A binder to this site has to cover a patch of nonpolar helical surface while satisfying the charged side chains and exposed loop backbone beside it. The target was a helix-turn-helix domain protein from Capnocytophaga, possibly just one domain of it, and the binders were a ranked series of antibody Fv variants. All structures and binding changes here were computed, and none was measured.

Target sequence: MKFLINIRKKRIEKGFSQEMMALELGISQSAYAKIENGKQKLPTRTLVRIAAILDTSIASLFDENVKDES

Starting Fv: VH: EVQLVQSGAEVKKPGASVKVSCKASGYTFTSHYMHWVRQAPGQGLEWIGYIFLNTGQTTYARKFQGRVTMTADTSTSTVYMELSSLRSEDTAVYYCARGEVQLGYVPDYWGQGTLVTVSS VL: DVQVTQSPSSLSASVGDRVTITCRSSQSFLLDFMKLVLSWYLHKPGKAPQLLIYETSTRASGVPDRFSGSGSGTDFTLTISSLQPEDFATYYCQQTVSYPFTFGQGTKVEIK

In silico complex, binder last:
């Protein structure tokens, strides 16, 4: 699941903890950790919000045909 | 109420630079994006890029990379867009537009626009 | 780049008419997300653009019920159920799935 790897990479680049991501999303840190590790389904709307929190595009998280080089 | 007030019209010669300001009020400035969008005469809307005011990081459309710089002054709640090496095809109305993180960057409130005319 | 193409480029209509504008995306691999990042704007000369619809079908605050949006996959529509005098304007769709966040070329709605 390359997009989960890209989410983790972008989170680390911004210096955000899993706890901070969870706070911004309104979920528990445990729930966020399961999502990021592929142990829980990622709702499509939550992915849109993760991309916005991480200052990237949805397409960039999929890392196939799109560049986030700006 | 959210307001975005832009600086006045500018007339420039080819090769010059222009810096347009956008002063925000009525919301928490640093928790939002600010987009810049332009419209050339007889043309549609064209996205230039945005600045994420939480971090100061910018993302520009490839077409403008190297010519556009977006900055912010949080003490005055003002965003600036500077476009350099101006050409006649850069003649347009330039808009700032707020992007809310909860709406996934959608430009929800727009400034009144700033006409930049590039002529010799 | 993801392109969004509007149809028609212009139309003439009378007050009270039902108007439908379409927006078609050039890319198909992120279709499930397009529904969540497709928005519509109204723009009159000399005025700021106004957000009408976001997430395909959600009206922005203060937008009248006569404006509605629908669509999925590559095809999205804006419908004005009963055109009013203030609705004569140019309408744009926009995608925010991929940089650059492109707009459609616009649809001008004119008085017949």
């Amino acid at each position: 699941m390359k997009f989960l790897i890209n989410i983790r990479k972008k989170r680390i680049e911004k210096g955000f903890s899993q706890e901070m991501m969870a706070l911004e999303l309104g979920i528990s840190q445990s729930a966020y950790a399961k999502i990021e590790n592929g142990k829980q389904k990622l709702p499509t709307r939550t992915l849109v919000r993760i991309a916005a929190i991480l200052d990237t595009s949805i397409a960039s998280l999929f890392d196939e045909n799109v560049k986030d080089e700006s | 109420e959210v307001q975005l007030v832009q600086s006045g019209a500018e007339v420039k010669k080819p090769g010059a630079s222009v810096k347009v300001s956008c002063k925000a009020s009525g919301y928490t400035f640093t928790s939002h994006y600010m987009h810049w969008v332009r419209q050339a005469p007889g043309q549609g809307l064209e996205w230039i890029g945005y600045i994420f005011l939480n971090t100061g990081q910018t993302t520009y459309a490839r077409k403008f990379q190297g010519r556009v710089t977006m900055t912010a002054d949080t003490s005055t709640s003002t965003v600036y867009m500077e476009l350099s090496s101006l050409r006649s095809e850069d003649t347009a109305v330039y808009y700032c537009a707020r992007g809310e993180v909860q709406l996934g960057y959608v430009p929800d409130y727009w400034g009144q626009g700033t006409l930049v005319t590039v002529s010799s | 780049d993801v392109q969004v193409t509007q149809s028609p480029s212009s139309l003439s209509a009378s007050v009270g008419d039902r108007v439908t504008i379409t927006c078609r995306s050039s890319q198909s691999f992120l279709l499930d997300f397009m529904k969540l990042v497709l928005s519509w704007y109204l723009h009159k000369p000399g005025k700021a653009p106004q957000l009408l619809i976001y997430e395909t079908s959600t009206r922005a605050s203060g937008v009248p019920d006569r404006f509605s949006g629908s669509g999925s996959g590559t095809d999205f529509t804006l419908t004005i159920s009963s055109l009013q005098p203030e609705d004569f304007a140019t309408y744009y769709c926009q995608q925010t799935v991929s940089y650059p966040f492109t707009f459609g070329q616009g649809t001008k709605v004119e008085i017949k």

Numbering runs sequentially along each chain, without an antibody scheme. Binder residues are labelled heavy-chain or light-chain, and unlabelled residues are the target's. Each design was built from, and compared with, the best one so far, called the parent sequence.

## Design 1

The binder was altered by light-chain Phe33Ile, and its predicted grip stayed about the same. The phenyl ring had rested against target Thr44, Leu47, Ile58 and Phe62, whereas isoleucine reached only Val48. Neighbouring CDR-L1 residues picked up contacts with Ala59 and Phe62, perhaps compensating. The parent sequence was unchanged.

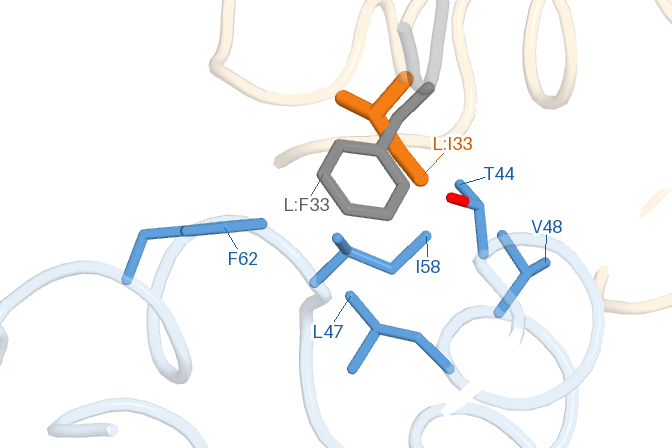
Light-chain Phe33Ile, with the old side chain gray, the new one orange, and target Thr44, Leu47, Val48, Ile58 and Phe62 blue. Only one of the repeated predictions is pictured each time, with dashes for its possible hydrogen bonds; the text follows the consensus of the predictions, so the two can differ.

## Design 2

For heavy-chain Asn54Arg + light-chain Phe33Ile, predicted affinity went up. The asparagine had made no lasting contact, but arginine formed a salt bridge with target Glu24, while the isoleucine lay against Thr44 and Val48. Since the light-chain mutation alone had been neutral, the gain probably came from giving CDR-H2 a new foothold. Both mutations were carried forward.

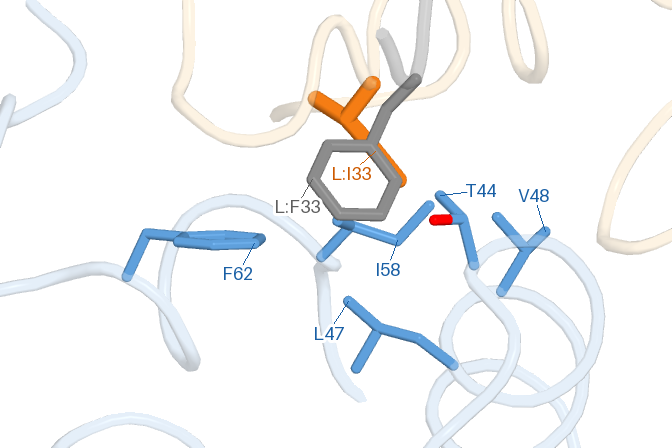
Light-chain Phe33Ile among target Thr44, Leu47, Val48, Ile58 and Phe62.

## Design 3

Heavy-chain Phe52Leu left the modelled interaction essentially undisturbed. Leucine leaned on target Asp55 as the ring had, suggesting that this CDR-H2 contact did not require an aromatic group. The Glu24 salt bridge and the packing of heavy-chain Val101 disappeared, however, and the contacts did not explain why that cost so little. The mutation was not kept.

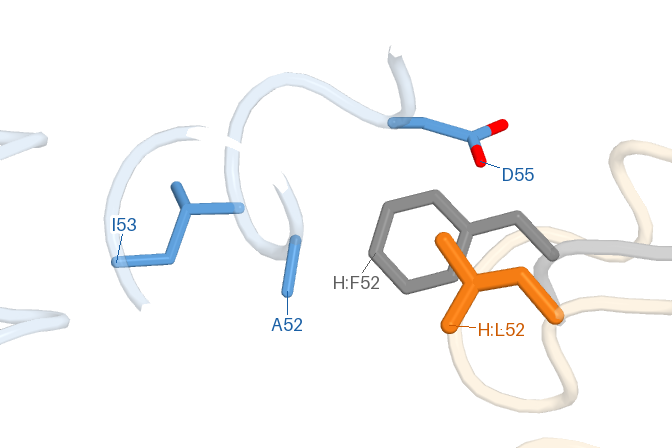
Heavy-chain Phe52Leu beside target Ala52, Ile53 and Asp55.

## Design 4

Light-chain Leu30Asp + Leu31Ser + Tyr99Lys loosened the predicted grip. The CDR-L1 leucines had covered target Phe62 and Phe3, and their polar replacements found no stable partner. In CDR-L3, lysine gave up the tyrosine's contact with Ser57 and formed a salt bridge to Asp55. Lost packing may have outweighed the new charge pair, and the parent sequence stood.

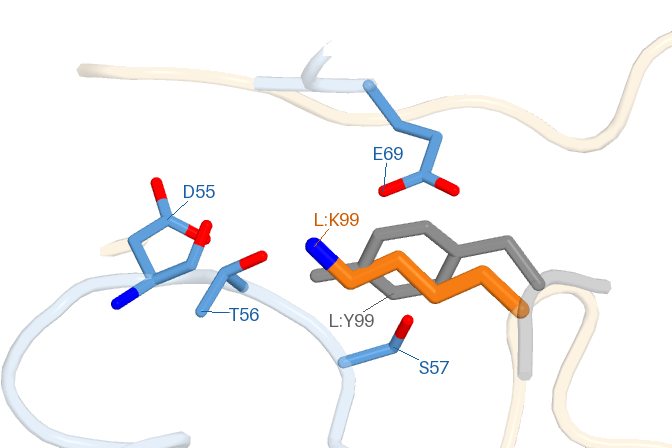
Light-chain Tyr99Lys with target Asp55, Thr56, Ser57 and Glu69.

## Design 5

With heavy-chain Arg54Tyr + light-chain Val97Phe, computed affinity was roughly flat. Tyrosine traded the Glu24 salt bridge for packing against target Phe16 and Met20, so a nonpolar foothold may also serve. Phenylalanine retained the valine's backbone hydrogen bonds to Ile58 and Ala59 and added packing against Ala59. Neither mutation was adopted.

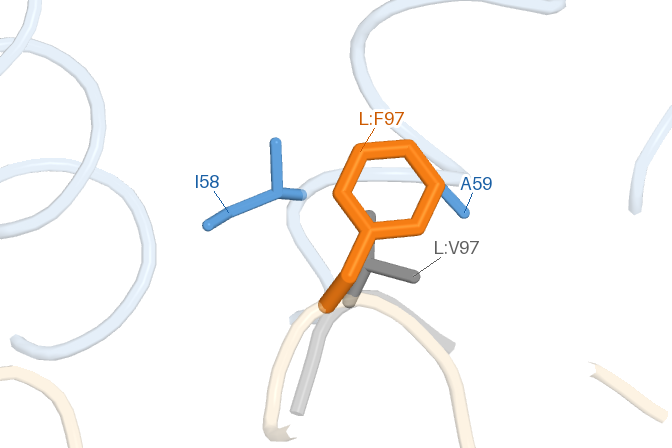
Light-chain Val97Phe next to target Ile58 and Ala59.

## Design 6

Due to light-chain Phe29Tyr + Tyr99Ala, the predicted interaction was severely undermined. The new CDR-L1 tyrosine still met target Ala59, but alanine lost the CDR-L3 ring's contacts with Thr56 and Ser57. Uncovering that loop seemed the likelier cause, although neither mutation was tested alone. Both were discarded.

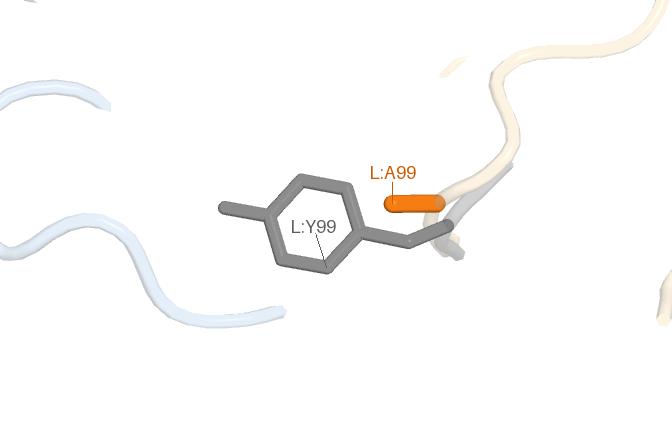
Light-chain Tyr99Ala, with the old binder laid onto the new pose and no target residue near enough to draw.

## Design 7

The binder received light-chain Leu30Phe + Val97Thr + Tyr99Leu, and its modelled hold weakened. Phenylalanine lost the contact with target Phe62, threonine kept the backbone bond to Ala59 but not to Ile58, and the new leucine only grazed Ser57. The binder also shifted on the target, so no single loss could be blamed. The parent sequence was retained.

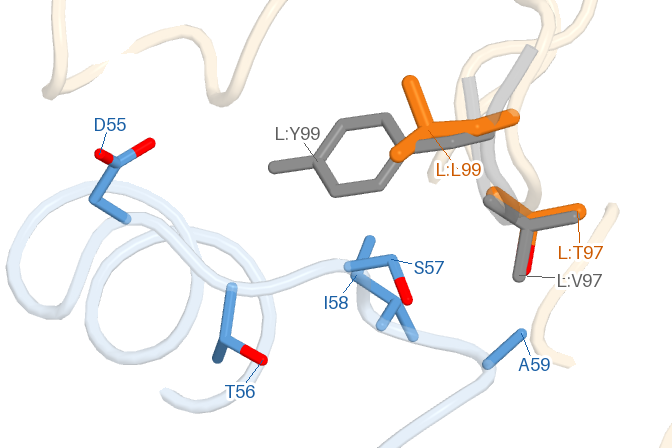
Light-chain Val97Thr + Tyr99Leu along target Asp55 through Ala59.

## Design 8

For light-chain Tyr99Lys alone, predicted affinity went down. Lysine left target Thr56 and Ser57 to bond with Asp55 and the Ala52 backbone. The pose moved, and heavy-chain Tyr50 and Tyr33 lost their hydrogen bonds to those same residues. The new salt bridge thus appeared to come at the expense of existing contacts, and the mutation was dropped.

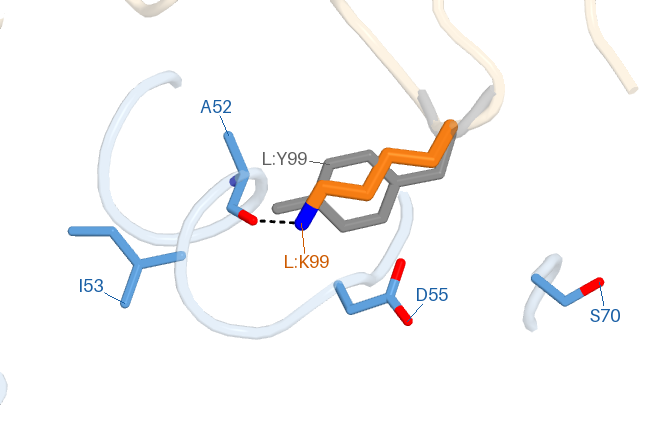
Light-chain Tyr99Lys near target Ala52, Ile53, Asp55 and Ser70, with the old binder laid onto the new pose.

## Design 9

After light-chain Ser98Gly, the computed interaction was much as before. Serine and glycine alike only brushed target Ser57 and Ala59, and no other contact changed. This CDR-L3 side chain apparently contributed little, and the parent sequence kept its serine.

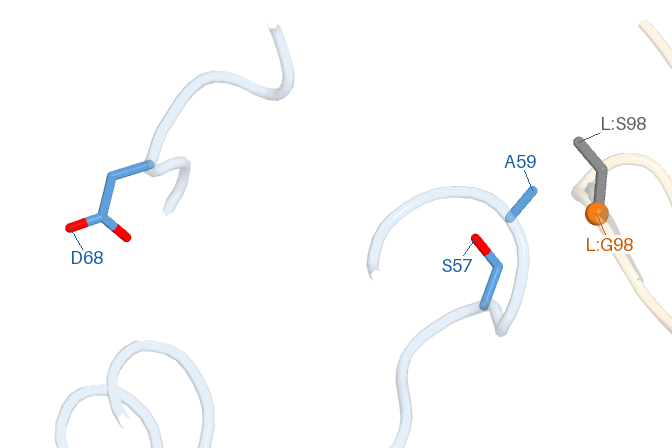
Light-chain Ser98Gly with target Ser57, Ala59 and Asp68.

## Design 10

Heavy-chain Phe52Tyr + light-chain Ser98Gly + light-chain Tyr99Gln kept the predicted grip about as it was. Glutamine gave up the packing against target Thr56 and Ser57. Meanwhile the new tyrosine hydrogen-bonded to the Ile53 backbone, and heavy-chain Tyr33 gained bonds to Asp55. These heavy-chain gains may have offset the light-chain loss. Nothing was carried forward.

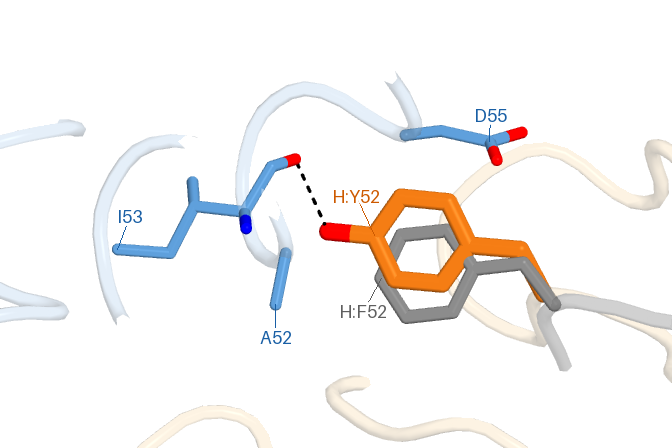
Heavy-chain Phe52Tyr beside target Ala52, Ile53 and Asp55.

## Design 11

With heavy-chain Gln102Trp + light-chain Val97Trp, predicted affinity rose. In CDR-H3, a hydrogen bond to the target's Glu24 backbone gave way to packing against Leu25 and Arg49, plus a backbone hydrogen bond to Arg49. The CDR-L3 tryptophan preserved the backbone pairing and extended its packing from Ile58 to Ala59 and Phe62. The broad indole rings plausibly buried more nonpolar surface, though their separate shares were unknown. Both joined the parent sequence.

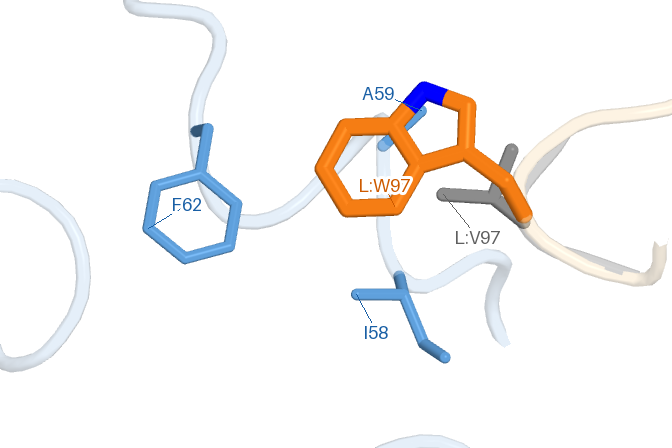
Light-chain Val97Trp with target Ile58, Ala59 and Phe62.

## Design 12

Due to heavy-chain Tyr105Lys, the modelled interaction was reinforced. This CDR-H3 lysine still lay on target Ala52 and bonded to the Thr56 backbone, but lacked the tyrosine's bonds to the Ala51 and Ala52 backbone. Elsewhere, heavy-chain Gln65 reached Ser70. The contacts did not readily explain the gain, although positive charge near Asp55 may have helped. The mutation was kept.

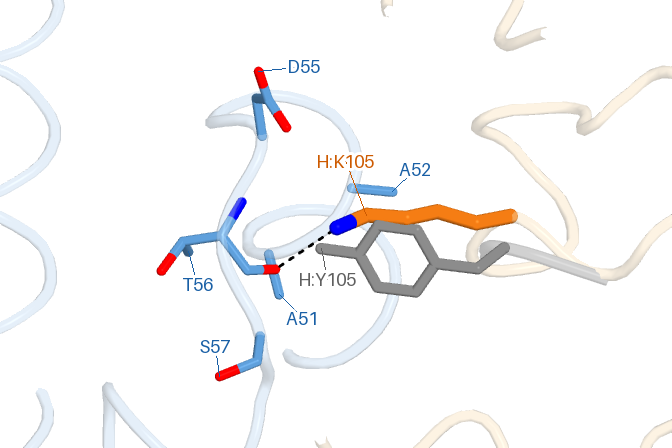
Heavy-chain Tyr105Lys among target Ala51, Ala52, Asp55, Thr56 and Ser57.

## Design 13

Altering the binder by heavy-chain Phe52Ile + heavy-chain Arg54Tyr + light-chain Leu36Phe greatly loosened its predicted grip. Isoleucine and the new phenylalanine kept their predecessors' partners. Tyrosine, however, gave up the salt bridge to target Glu24 and bonded to Asp55, while heavy-chain Tyr50 lost its own bond there. Disruption around that aspartate was a possible cause, and the design was set aside.

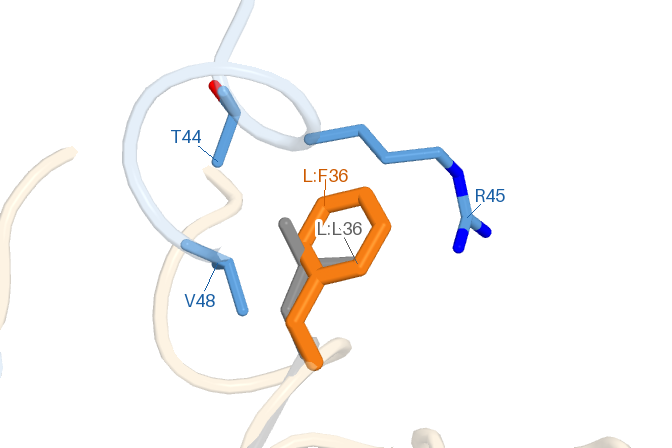
Light-chain Leu36Phe against target Thr44, Arg45 and Val48.

## Design 14

For heavy-chain Tyr33Phe + heavy-chain Gly104Leu + light-chain Ser98Ile, computed affinity fell sharply. Without its hydroxyl, the CDR-H1 ring lost its hydrogen bond to the target's Ala52 backbone and most of its packing. Leucine added contact with Val48 and Arg49, and isoleucine with Ala59 and Val66, but heavy-chain Trp102 lost its bond to Arg49. Either the missing hydroxyl or crowding in CDR-H3 could have been responsible. None of the mutations was retained.

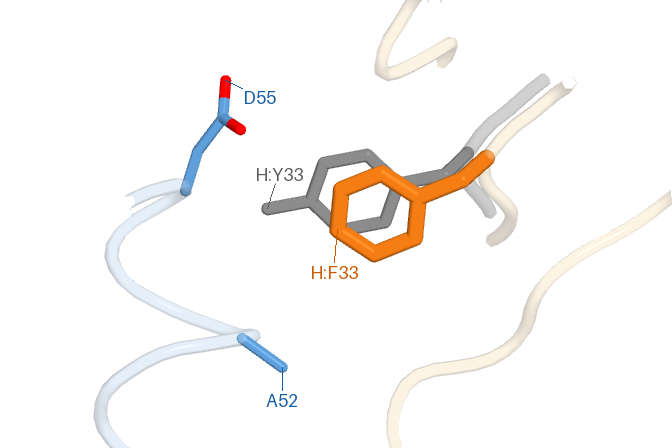
Heavy-chain Tyr33Phe beside target Ala52 and Asp55.

## Design 15

Heavy-chain Phe52His + Trp102Asn + Lys105Met strongly undermined the predicted interaction. Histidine stayed against target Asp55, but asparagine scarcely reached Arg49 and left Leu25 behind. Methionine still covered Ala52, yet its side chain could not donate the hydrogen bond to the Thr56 backbone. The CDR-H3 losses seemed the likeliest explanation, and the parent sequence stood.

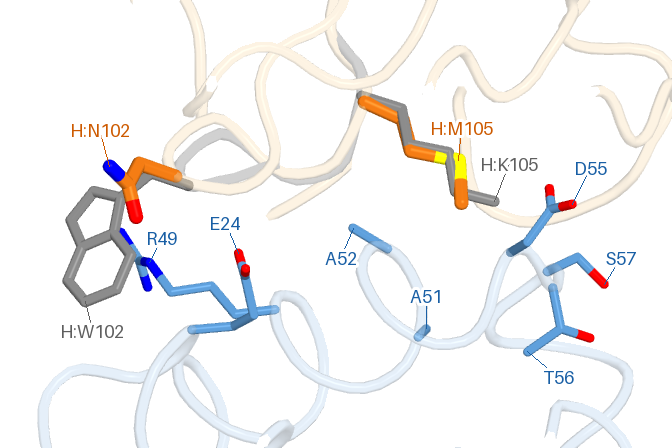
Heavy-chain Trp102Asn + Lys105Met with target residues including Glu24, Arg49, Ala52, Asp55 and Thr56.

## Design 16

The binder took on heavy-chain Val101Ile + light-chain Leu36Tyr + light-chain Trp97Val, and its predicted grip tightened. Each mutated position shed some packing: isoleucine against target Ile53, tyrosine against Val48, and the restored valine against Ala59 and Phe62. However, light-chain Phe29, Leu31 and Ile33 gained contact with target Ala59, Phe3 and Ile58, respectively. CDR-L1 may therefore have settled more snugly, though no single mutation could be credited. This became the parent sequence.

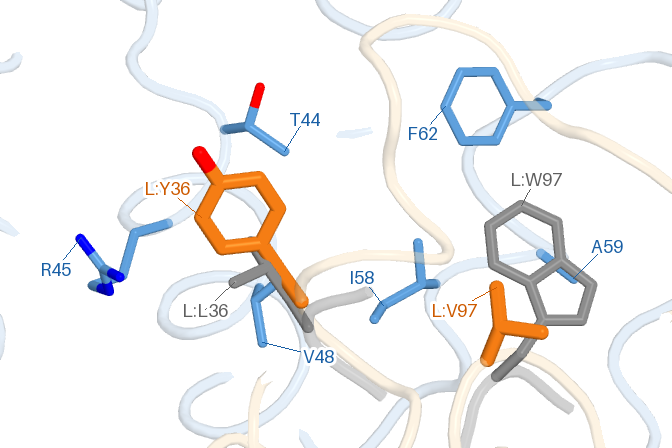
Light-chain Leu36Tyr + Trp97Val with target Thr44, Arg45, Val48, Ile58, Ala59 and Phe62.

## Design 17

With heavy-chain Trp102Tyr + light-chain Leu30Trp, modelled affinity dropped. Tyrosine bonded to the target's Glu24 backbone but lost the indole's packing against Leu25 and Arg49. The new CDR-L1 tryptophan reached Ala59 as well as Phe62, while light-chain Phe29 and Leu31 lost Ala59 and Phe3. Poorer packing in either loop could have been the cause, and neither mutation was kept.

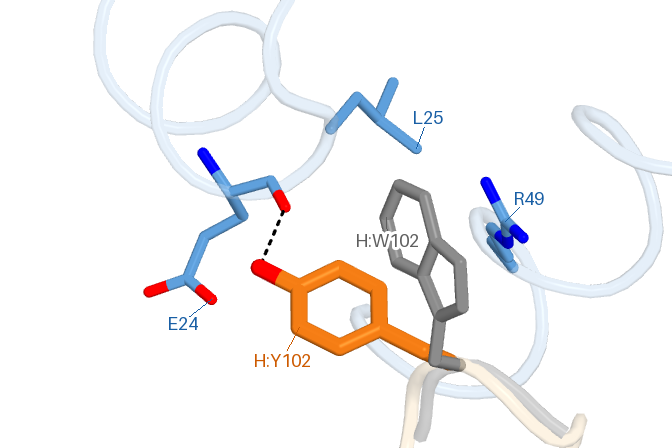
Heavy-chain Trp102Tyr near target Glu24, Leu25 and Arg49.

## Design 18

Owing to heavy-chain Lys105Phe + light-chain Tyr99Ser, the predicted interaction weakened. Phenylalanine lay against target Ala51, Ala52 and Ile58 but forfeited the hydrogen bond to Thr56. Serine seemed too small to replace the tyrosine over Thr56 and Ser57. Both changes reduced contact with this stretch of loop, probably outweighing the added packing, and the parent sequence was unchanged.

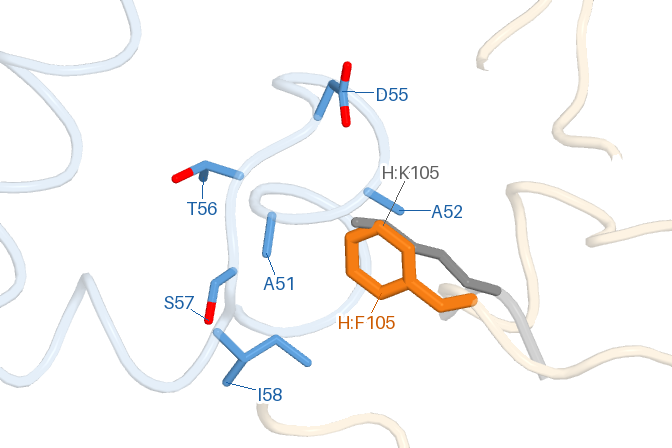
Heavy-chain Lys105Phe with target Ala51, Ala52 and Asp55 through Ile58.

## The resulting sequence

Design 16 was the best overall, with a confidently modelled interface and far better predicted binding than the start. It carried heavy-chain Asn54Arg + Val101Ile + Gln102Trp + Tyr105Lys and light-chain Phe33Ile + Leu36Tyr.

Final Fv: VH: EVQLVQSGAEVKKPGASVKVSCKASGYTFTSHYMHWVRQAPGQGLEWIGYIFLRTGQTTYARKFQGRVTMTADTSTSTVYMELSSLRSEDTAVYYCARGEIWLGKVPDYWGQGTLVTVSS VL: DVQVTQSPSSLSASVGDRVTITCRSSQSFLLDIMKYVLSWYLHKPGKAPQLLIYETSTRASGVPDRFSGSGSGTDFTLTISSLQPEDFATYYCQQTVSYPFTFGQGTKVEIK

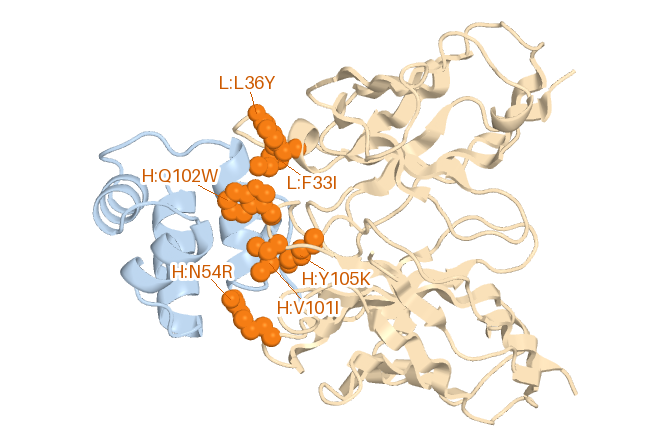
The final complex, with the target pale blue, the binder pale orange and side chains that differ from the start as orange spheres.

## What the predictions favored

Along target Ala52 to Ala59, the predictions favored well-placed hydrogen bonds: heavy-chain Tyr33 to the Ala52 backbone, heavy-chain Tyr50 to Asp55, heavy-chain Lys105 to the Thr56 backbone, and the light-chain Val97 backbone to Ile58 and Ala59. Light-chain Tyr99 was the preferred cover for Thr56 and Ser57. Every design replacing it fared worse, except one that used glutamine and gained heavy-chain bonds.

Around this core, they favored nonpolar side chains at light-chain positions 29, 30, 31 and 33, over target Phe3, Leu47, Ile58, Ala59 and Phe62, and tryptophan at heavy-chain position 102, over Leu25 and Arg49. Arginine suited heavy-chain position 54 opposite Glu24, although that salt bridge was dispensable in some variants. Light-chain Glu55 paired with Arg45 but was never varied.

The changes to avoid, mostly inferred from combined mutations, were small or polar replacements for the CDR-L1 leucines and CDR-H3 tryptophan, loss of the hydrogen-bond donors at heavy-chain positions 33 and 105, and new partners for target Asp55 that displaced its existing ones.